# Mutating a nanobody against a LytR/AlgR family response regulator

Target, from a Lysinibacillus LytR/AlgR family transcription factor: MFFILIRTILLDDEPLALISMEKHLQKFDRFEVIKTFTSVKDLLKEGPSLDFQVAFLDIEMKSMNGLDIAVLLKSWNESIYIVLLQPTETVLFKPLNYIQ

Starting nanobody: EVQLVESGGGVVQPGGSLRLSCAASGFISSIGAMYWYRQAAGIERELIAAIYLNGRTNYVDSVKGRFTISRDNSENTMYLQMNSLRAEDTGLYYCARLDFRLDDSTGRLSFFASWGQGTLVTVSS

Folding the sequences together gives this model.
């Protein structure tokens, strides 16, 4: 069976959290993590040229404001699906529809 | 410190056309969406059109098919082409843009809206 991979970015100021998120996403077979970010500066520089459909954001990062980043991403492409995660590595499948 | 200046408003007969422009000046570091709003007398400002970084556009139903939002990639200028104008299109037209600020010392992102002063469109016979 052929399936379409969901091009995905991850944002978290903790590098180990990004590794954990990526491992969890591999369990679902549908996600292709194309880029990870630990800083908003790098996101602003590289992000506008990326073609992705989903972003996973830590909601309360030490050095990033996940809610303001969500507004930024929706201003780039209104169709981006955004998953806001709790700051303590809580479950990646916390209600996606809660963010809609 | 982004400044927005609208132009192109005026008086036009029903069925006529106008093209509004919104020029941005000052420091523009963010890549955010741009919007047109309008305000009729005694009514709250309403969003009528949006253009996003990826080039997609959205319109309220009352202007779909008649109005076209666009931007000039080289000049930080946004346009609203208004065709088949009606009396109910009369009002002040504002451009707006989302701006983002990165605080270098904390790395935190914040956003705010920048507004123009408005340009008046009057549709009357």
């Amino acid at each position: 069976m052929f399936f379409i991979l969901i091009r995905t970015i991850l944002l978290d100021d903790e590098p180990l959290a990004l590794i954990s998120m990526e491992k969890h996403l591999q369990k679902f077979d549908r996600f292709e993590v194309i880029k990870t970010f630990t800083s908003v500066k790098d996101l602003l520089k590289e992000g506008p040229s990326l073609d992705f459909q989903v972003a996973f954001l830590d909601i309360e990062m030490k050095s990033m404001n996940g809610l303001d980043i969500a507004v930024l991403l929706k201003s780039w492409n209104e169709s981006i699906y955004i998953v806001l995660l709790q700051p303590t590595e809580t479950v990646l499948f916390k209600p996606l529809n809660y963010i809609q | 410190e982004v400044q927005l200046v609208e132009s192109g408003g005026g008086v036009v007969q029903p069925g006529g056309s106008l093209r509004l422009s919104c020029a941005a000046s000052g420091f523009i570091s963010s890549i955010g969406a741009m919007y047109w709003y309008r305000q009729a007398a005694g009514i709250e400002r309403e969003l009528i059109a949006a253009i996003y970084l990826n080039g997609r556009t959205n319109y309220v139903d009352s202007v779909k098919g008649r109005f076209t939002i666009s931007r000039d990639n080289s000049e930080n200028t946004m346009y609203l082409q208004m065709n088949s104008l009606r009396a109910e299109d009369t009002g002040l037209y504002y451009c707006a843009r989302l701006d983002f600020r990165l605080d270098d010392s904390t790395g935190r992102l914040s956003f705010f809206a920048s507004w123009g002063q408005g340009t008046l469109v009057t549709v009357s016979s």

The site was largely helical, with a hydrophobic patch formed by target V40, L44, I69, V71 and L72 beside the acidic D68. The nanobody's CDR3 loop covered it with F100, L102, L109 and F111, while CDR1 and CDR2 met the stretch from target S75 to E78, with CDR2 also reaching P48. Residues are numbered sequentially along each chain, without an antibody numbering scheme.

Nothing was tested at the bench; every structure and every effect on binding is a model's prediction.

## 1. L98N

Predicted affinity for the L98N mutant went down. Binder L98, in CDR3, had only grazed target V71 and S75, and the mutant could not be placed reliably on the target. Such faint contacts hardly explain the loss, though a polar amide may have supported the loop less well than a hydrophobic side chain. The starting design remained the running best.

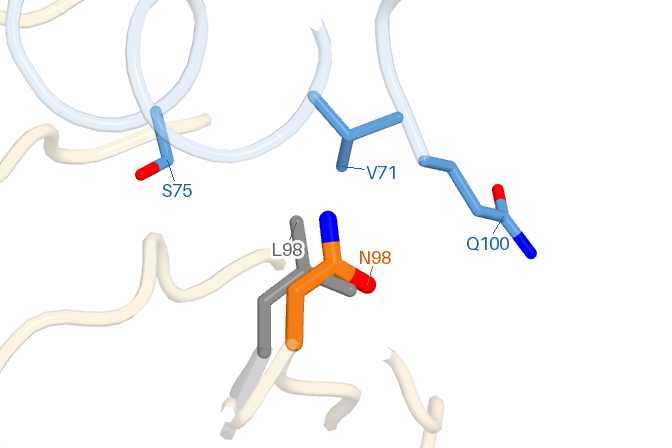
L98N near target V71 and S75, with the old side chain in gray, the new one in orange and target residues in blue. In every panel, a dashed line is a polar contact in that particular model; only those that persist from model to model count as bonds in the text.

## 2. N54Q

N54Q was an affinity-enhancing change in the modelled complex. Binder N54, in CDR2, had rested against target N77 and shared a main-chain hydrogen bond with W76. Glutamine kept that bond, lay against W76 and added hydrogen bonds to the backbone of target P48 and L50. Its extra methylene probably brought the amide within reach of them. Binder N58 also gained a hydrogen bond to target E78, and this mutant became the running best.

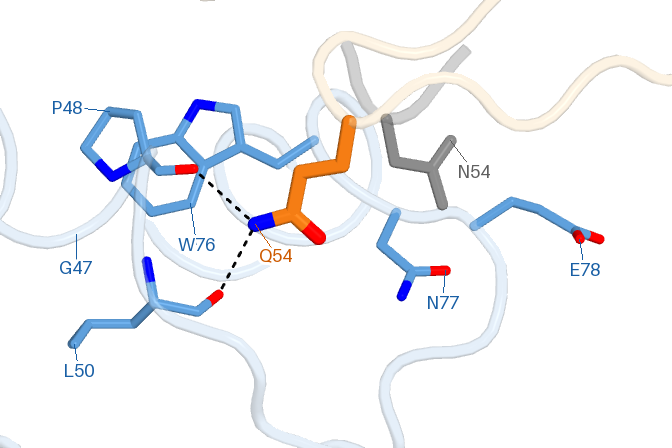
N54Q with target P48, L50, W76, N77 and E78.

## 3. Q54N, L102I, G107D and L109F

Following Q54N, L102I, G107D and L109F, predicted binding was impaired. No dependable binding geometry emerged. The mutant gave up the longer amide at position 54, put a charge near target V40 and S63, and reshaped two leucines: L102, which had touched target V40, K41 and L44, and L109, which had touched V40, I69 and L72. The reversion plausibly contributed, but the four effects could not be separated, and the set was dropped.

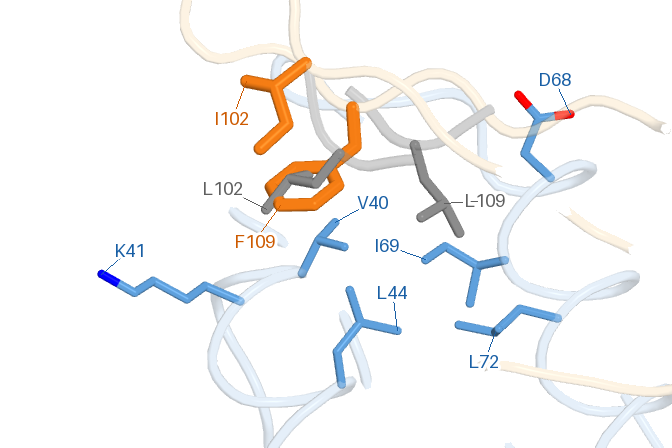
L109F and L102I with target V40, K41, L44, I69 and L72.

## 4. F100W

Per the model, F100W probably lowered affinity a great deal. Binder F100, in CDR3, had laid its ring against V71, L72 and S75 on a target helix. With tryptophan, the nanobody's position became uncertain, suggesting that the larger indole did not fit the same space. Phenylalanine stayed.

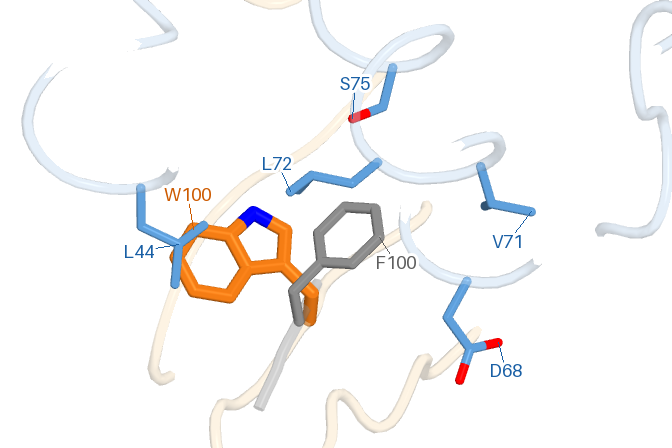
F100W with target V71, L72 and S75.

## 5. Y52K

Predicted affinity fell sharply for Y52K. Binder Y52, in CDR2, had leaned on target S75 and E78, and the mutant gave no trustworthy complex. Lysine might look like a natural partner for E78, but a flexible charged chain apparently could not replace the broad surface of the ring. Tyrosine was retained.

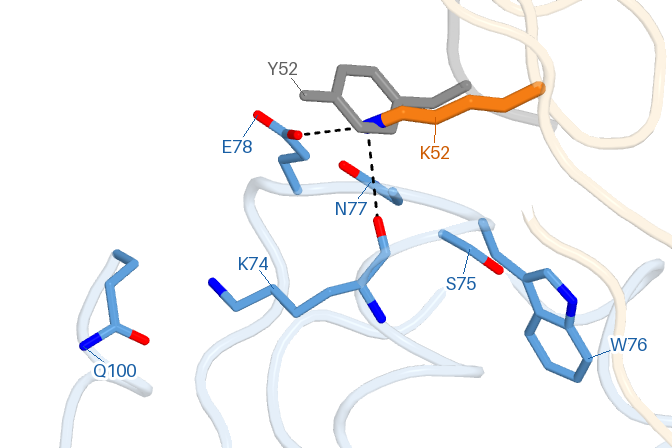
Y52K with target K74, S75 and E78.

## 6. L109V

L109V was computed to be an affinity-reducing change. Binder L109, in CDR3, had reached into the cluster of target V40, I69 and L72. Valine is also hydrophobic, but it is shorter and branches closer to the backbone, so it may have left that space underfilled. The mutant's placement was too uncertain to confirm this, and leucine was kept.

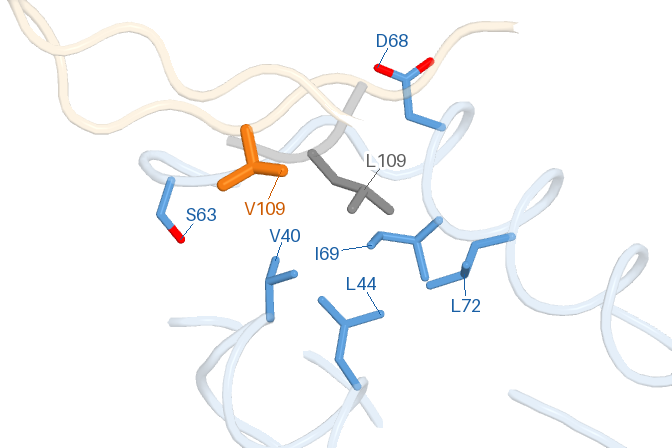
L109V with target V40, I69 and L72.

## 7. A33G

After A33G, the complex showed severely impaired binding in the model. Binder A33, in CDR1, had sat against target S75, and with glycine no clear arrangement was found. Removing the methyl group may have both opened a gap and loosened the backbone, which would explain why so small a mutation mattered so much. Alanine stayed.

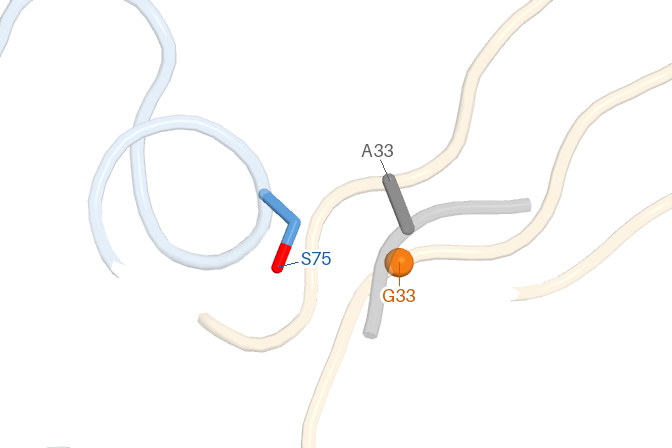
A33G beside target S75.

## 8. Y35F, L53I, Q54D and S110T

Together, Y35F, L53I, Q54D and S110T probably weakened affinity greatly, according to the model. Binder Y35 had touched target I99, L53 had nestled against target P48 and W76, and S110 had skimmed target D68. The new contacts could not be established. Aspartate at position 54 is shorter than glutamine and cannot donate side-chain hydrogen bonds to backbone carbonyls, making it a suspect, though it was not tried alone. The running best was unchanged.

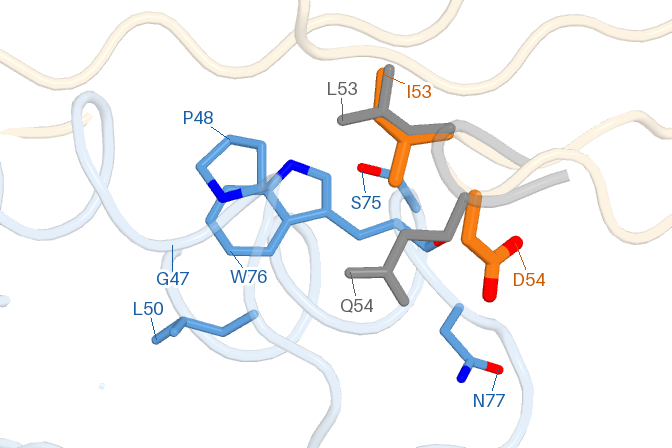
Q54D and L53I, laid onto the earlier design's pose, with target P48, L50 and W76.

## 9. Y35N, N58D, L109I and S110D

Predicted affinity dropped steeply with Y35N, N58D, L109I and S110D. The mutant had no well-defined position on the target. Binder N58 had hydrogen-bonded to target E78 and S110 had lain near target D68, so both new aspartates risked repulsion. Losing the ring against target I99 or reshaping the leucine in the hydrophobic patch could also have hurt. None of the four was carried forward.

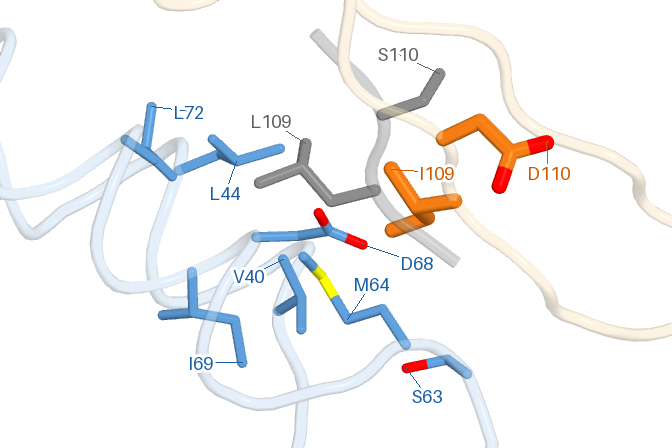
L109I and S110D with target V40, D68, I69 and L72.

## 10. Q54H

Q54H was a strongly affinity-reducing change in the prediction. Binder Q54 had tied CDR2 to the backbone of target P48, L50 and W76, whereas histidine yielded no reliable complex. Histidine can form hydrogen bonds, but its rigid ring probably could not present them where glutamine's flexible arm did. Glutamine was kept.

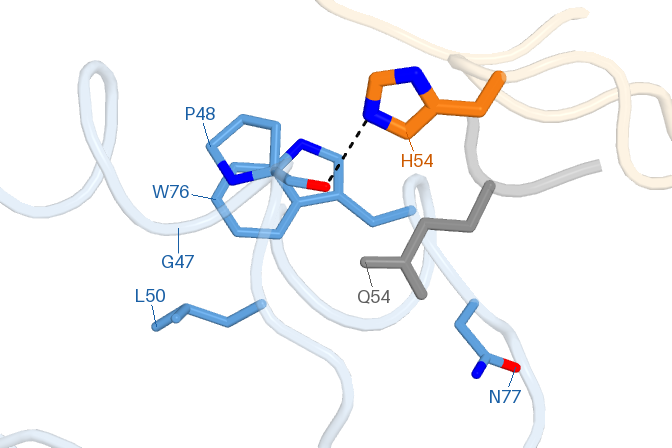
Q54H with target P48, L50 and W76.

## 11. Y52V

Following Y52V, modelled binding was badly impaired. Tyrosine's contacts with target S75 and E78 gave way to an unresolved interface. Since a small hydrophobic residue had now fared poorly alongside lysine, the position seemed to depend on tyrosine's size and flat shape. The running best stood.

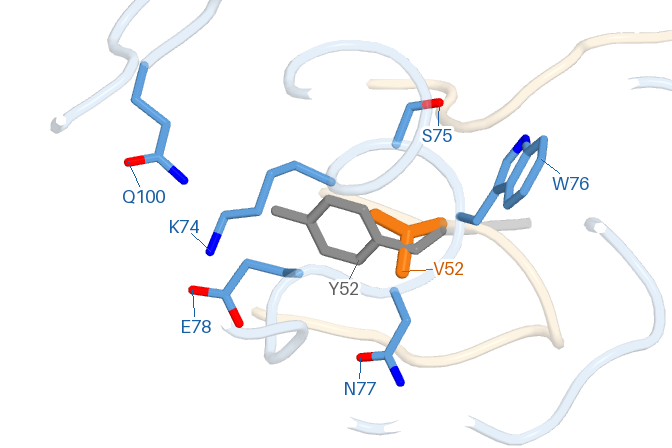
Y52V, laid onto the earlier design's pose, with target S75 and E78.

## 12. F111H

Per the model, F111H probably boosted affinity. Binder F111, in CDR3, had rested on target D68 and V71, setting a nonpolar ring against a carboxylate. Histidine kept the V71 contact and formed hydrogen bonds with D68, and binder L109 now touched D68 too. A polar ring appeared better suited to this boundary between hydrophobic and charged surface. F111H joined N54Q in the running best.

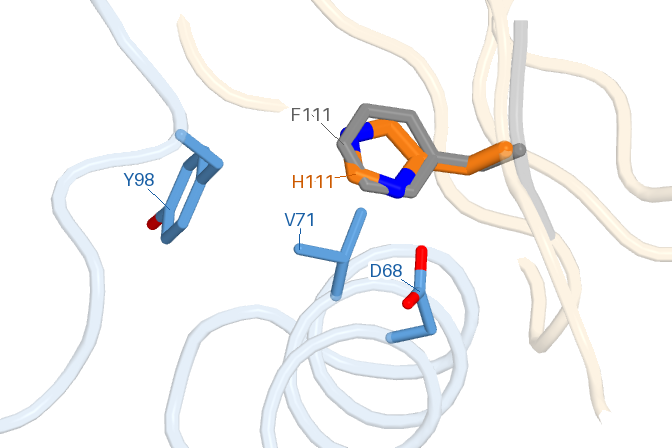
F111H with target D68, V71 and Y98.

## 13. F100Y

Predicted affinity for F100Y went down. Tyrosine preserved the ring's contacts with target V71 and L72, and added hydrogen bonds to their backbone and to S75. Binder A33 also gained a main-chain hydrogen bond with target S75. These contacts do not explain the loss; perhaps burying the hydroxyl cost more than its bonds repaid. Phenylalanine was retained.

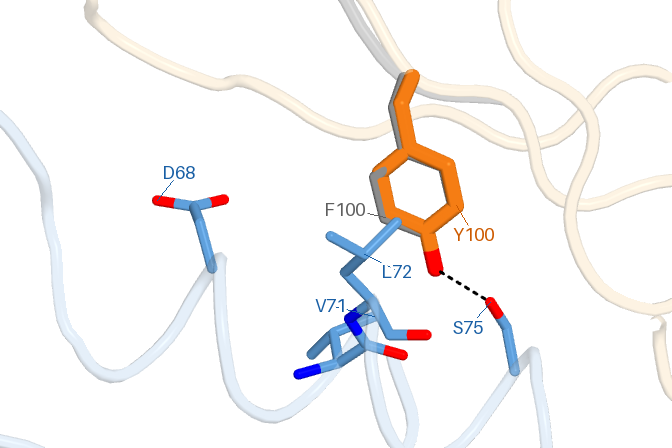
F100Y with target V71, L72 and S75.

## 14. S30Y, L98V, G107D and F112Y

The combination of S30Y, L98V, G107D and F112Y was predicted to enhance affinity. In CDR1, Y30 reached target L44, where serine had made no lasting contact. In CDR3, G107 had only brushed target V40 and S63, but D107 settled against S39 and V40 and hydrogen-bonded to the backbone of V40 and K41. Its carboxylate probably capped the exposed amides at the start of that helix.

Binder V98 just grazed target V71, and position 112 made no stable target contact before or after. Y30 and D107 were plausible contributors, but neither was isolated, and G107D had also appeared in the unfavorable third mutant. All four mutations entered the running best.

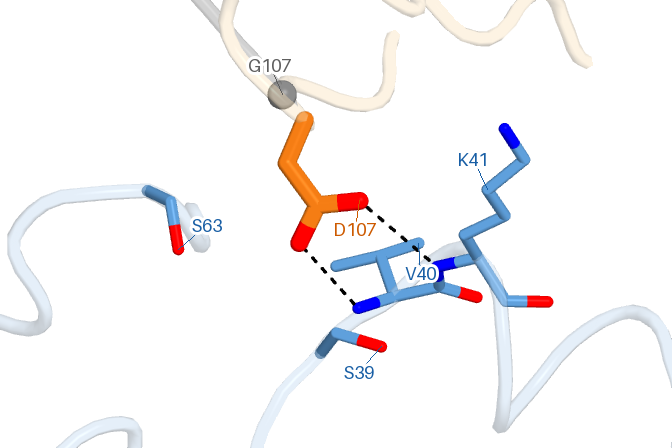
G107D with target S39, V40, K41 and S63.

## 15. F100L

With F100L, computed binding was greatly impaired. Where phenylalanine had spanned target V71, L72 and S75, leucine touched only L72. Binder R108 gained a hydrogen bond to the backbone of target K62, but this evidently did not compensate. Hydrophobicity without the ring's breadth seemed insufficient, and the mutation was dropped.

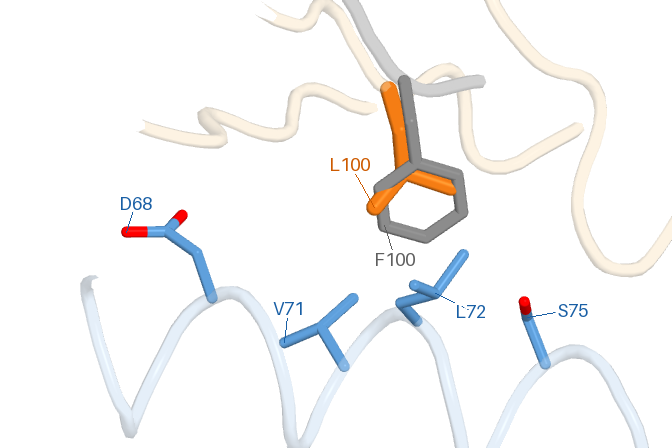
F100L with target V71, L72 and S75.

## 16. Y30N, Y35R, Y52D and A96V

The model indicated that Y30N, Y35R, Y52D and A96V probably cut affinity severely. Binder N30 lost target L44, and D52 lay against target W76 and N77 instead of S75 and E78. Nearby, binder L53 lost target P48, and Q54 lost its hydrogen bonds to target L50 and W76.

Binder position 35, by now without a steady target contact, gained a salt bridge to target E78 as arginine, while position 96 stayed out of the interface. Disruption around CDR2 probably outweighed the new charge pair. The running best was kept.

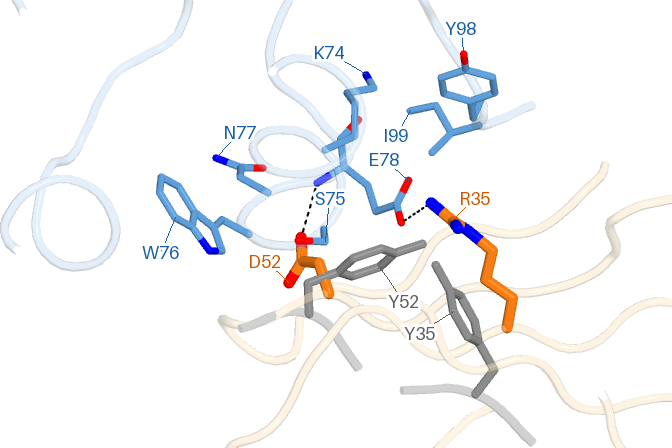
Y52D and Y35R with target S75, W76, N77 and E78.

## 17. Y30N, L53I, V98F and D107E

Predicted affinity went far down with Y30N, L53I, V98F and D107E. Binder N30 again lost target L44. I53 still touched target W76 but gave up P48 and the main-chain bond with S75. E107 merely skimmed target S63, suggesting that the longer acid could not cap the helix at V40 and K41.

Binder F98 met target V71 and I99, binder I31 gained contacts with L72 and W76, and binder Y52 reached W76, apparently without making up the difference. No single mutation could be blamed, and none was kept.

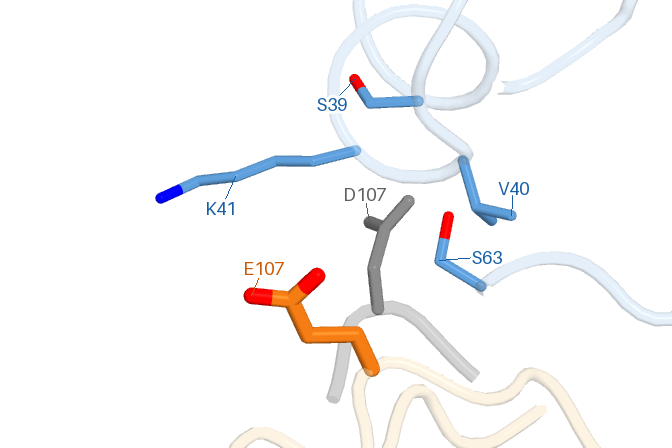
D107E with target S39, V40, K41 and S63.

## The final design

The best design overall was mutant 14, carrying S30Y, N54Q, L98V, G107D, F111H and F112Y. It was predicted to bind far better than the start, and its interface was modelled with confidence.

Final nanobody: EVQLVESGGGVVQPGGSLRLSCAASGFISYIGAMYWYRQAAGIERELIAAIYLQGRTNYVDSVKGRFTISRDNSENTMYLQMNSLRAEDTGLYYCARVDFRLDDSTDRLSHYASWGQGTLVTVSS

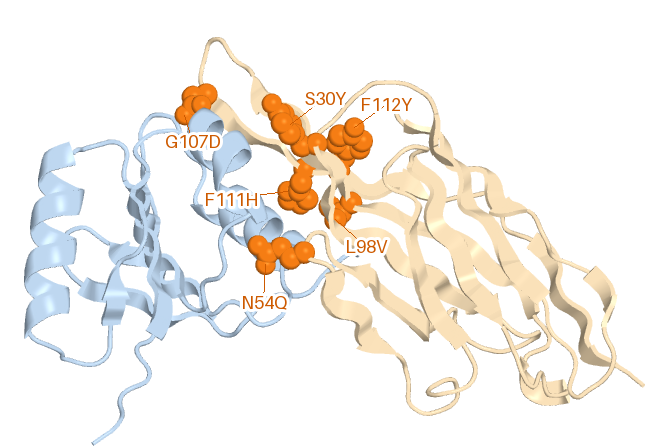
The whole final complex, with the target in pale blue, the binder in pale orange and side chains that differ from the start as orange spheres.

## What this target wants from a binder

The predictions favored a closely fitted hydrophobic center. Binder position 100 needed phenylalanine across target V71, L72 and S75, in preference to tryptophan, tyrosine or leucine. Binder L102 and L109 covered the patch around target V40, and leucine outperformed valine at 109. Around target S75, the model preferred binder A33 and Y52, with L53 lying against target P48 and W76.

At the rim, the predictions favored polar groups of suitable reach: glutamine at binder 54 for the backbone of target P48 and L50, and histidine at binder 111 for target D68. Binder D107 at the start of a target helix and Y30 against target L44 also belonged to the best design, though their support came only from combined mutations.

The changes to avoid, by these predictions, were removing the ring at binder 52 or the methyl at 33, resizing or hydroxylating the ring at 100, shortening 109, and placing asparagine at 98 or histidine at 54. Less certainly, the results also argued against acidic side chains facing target D68 or E78.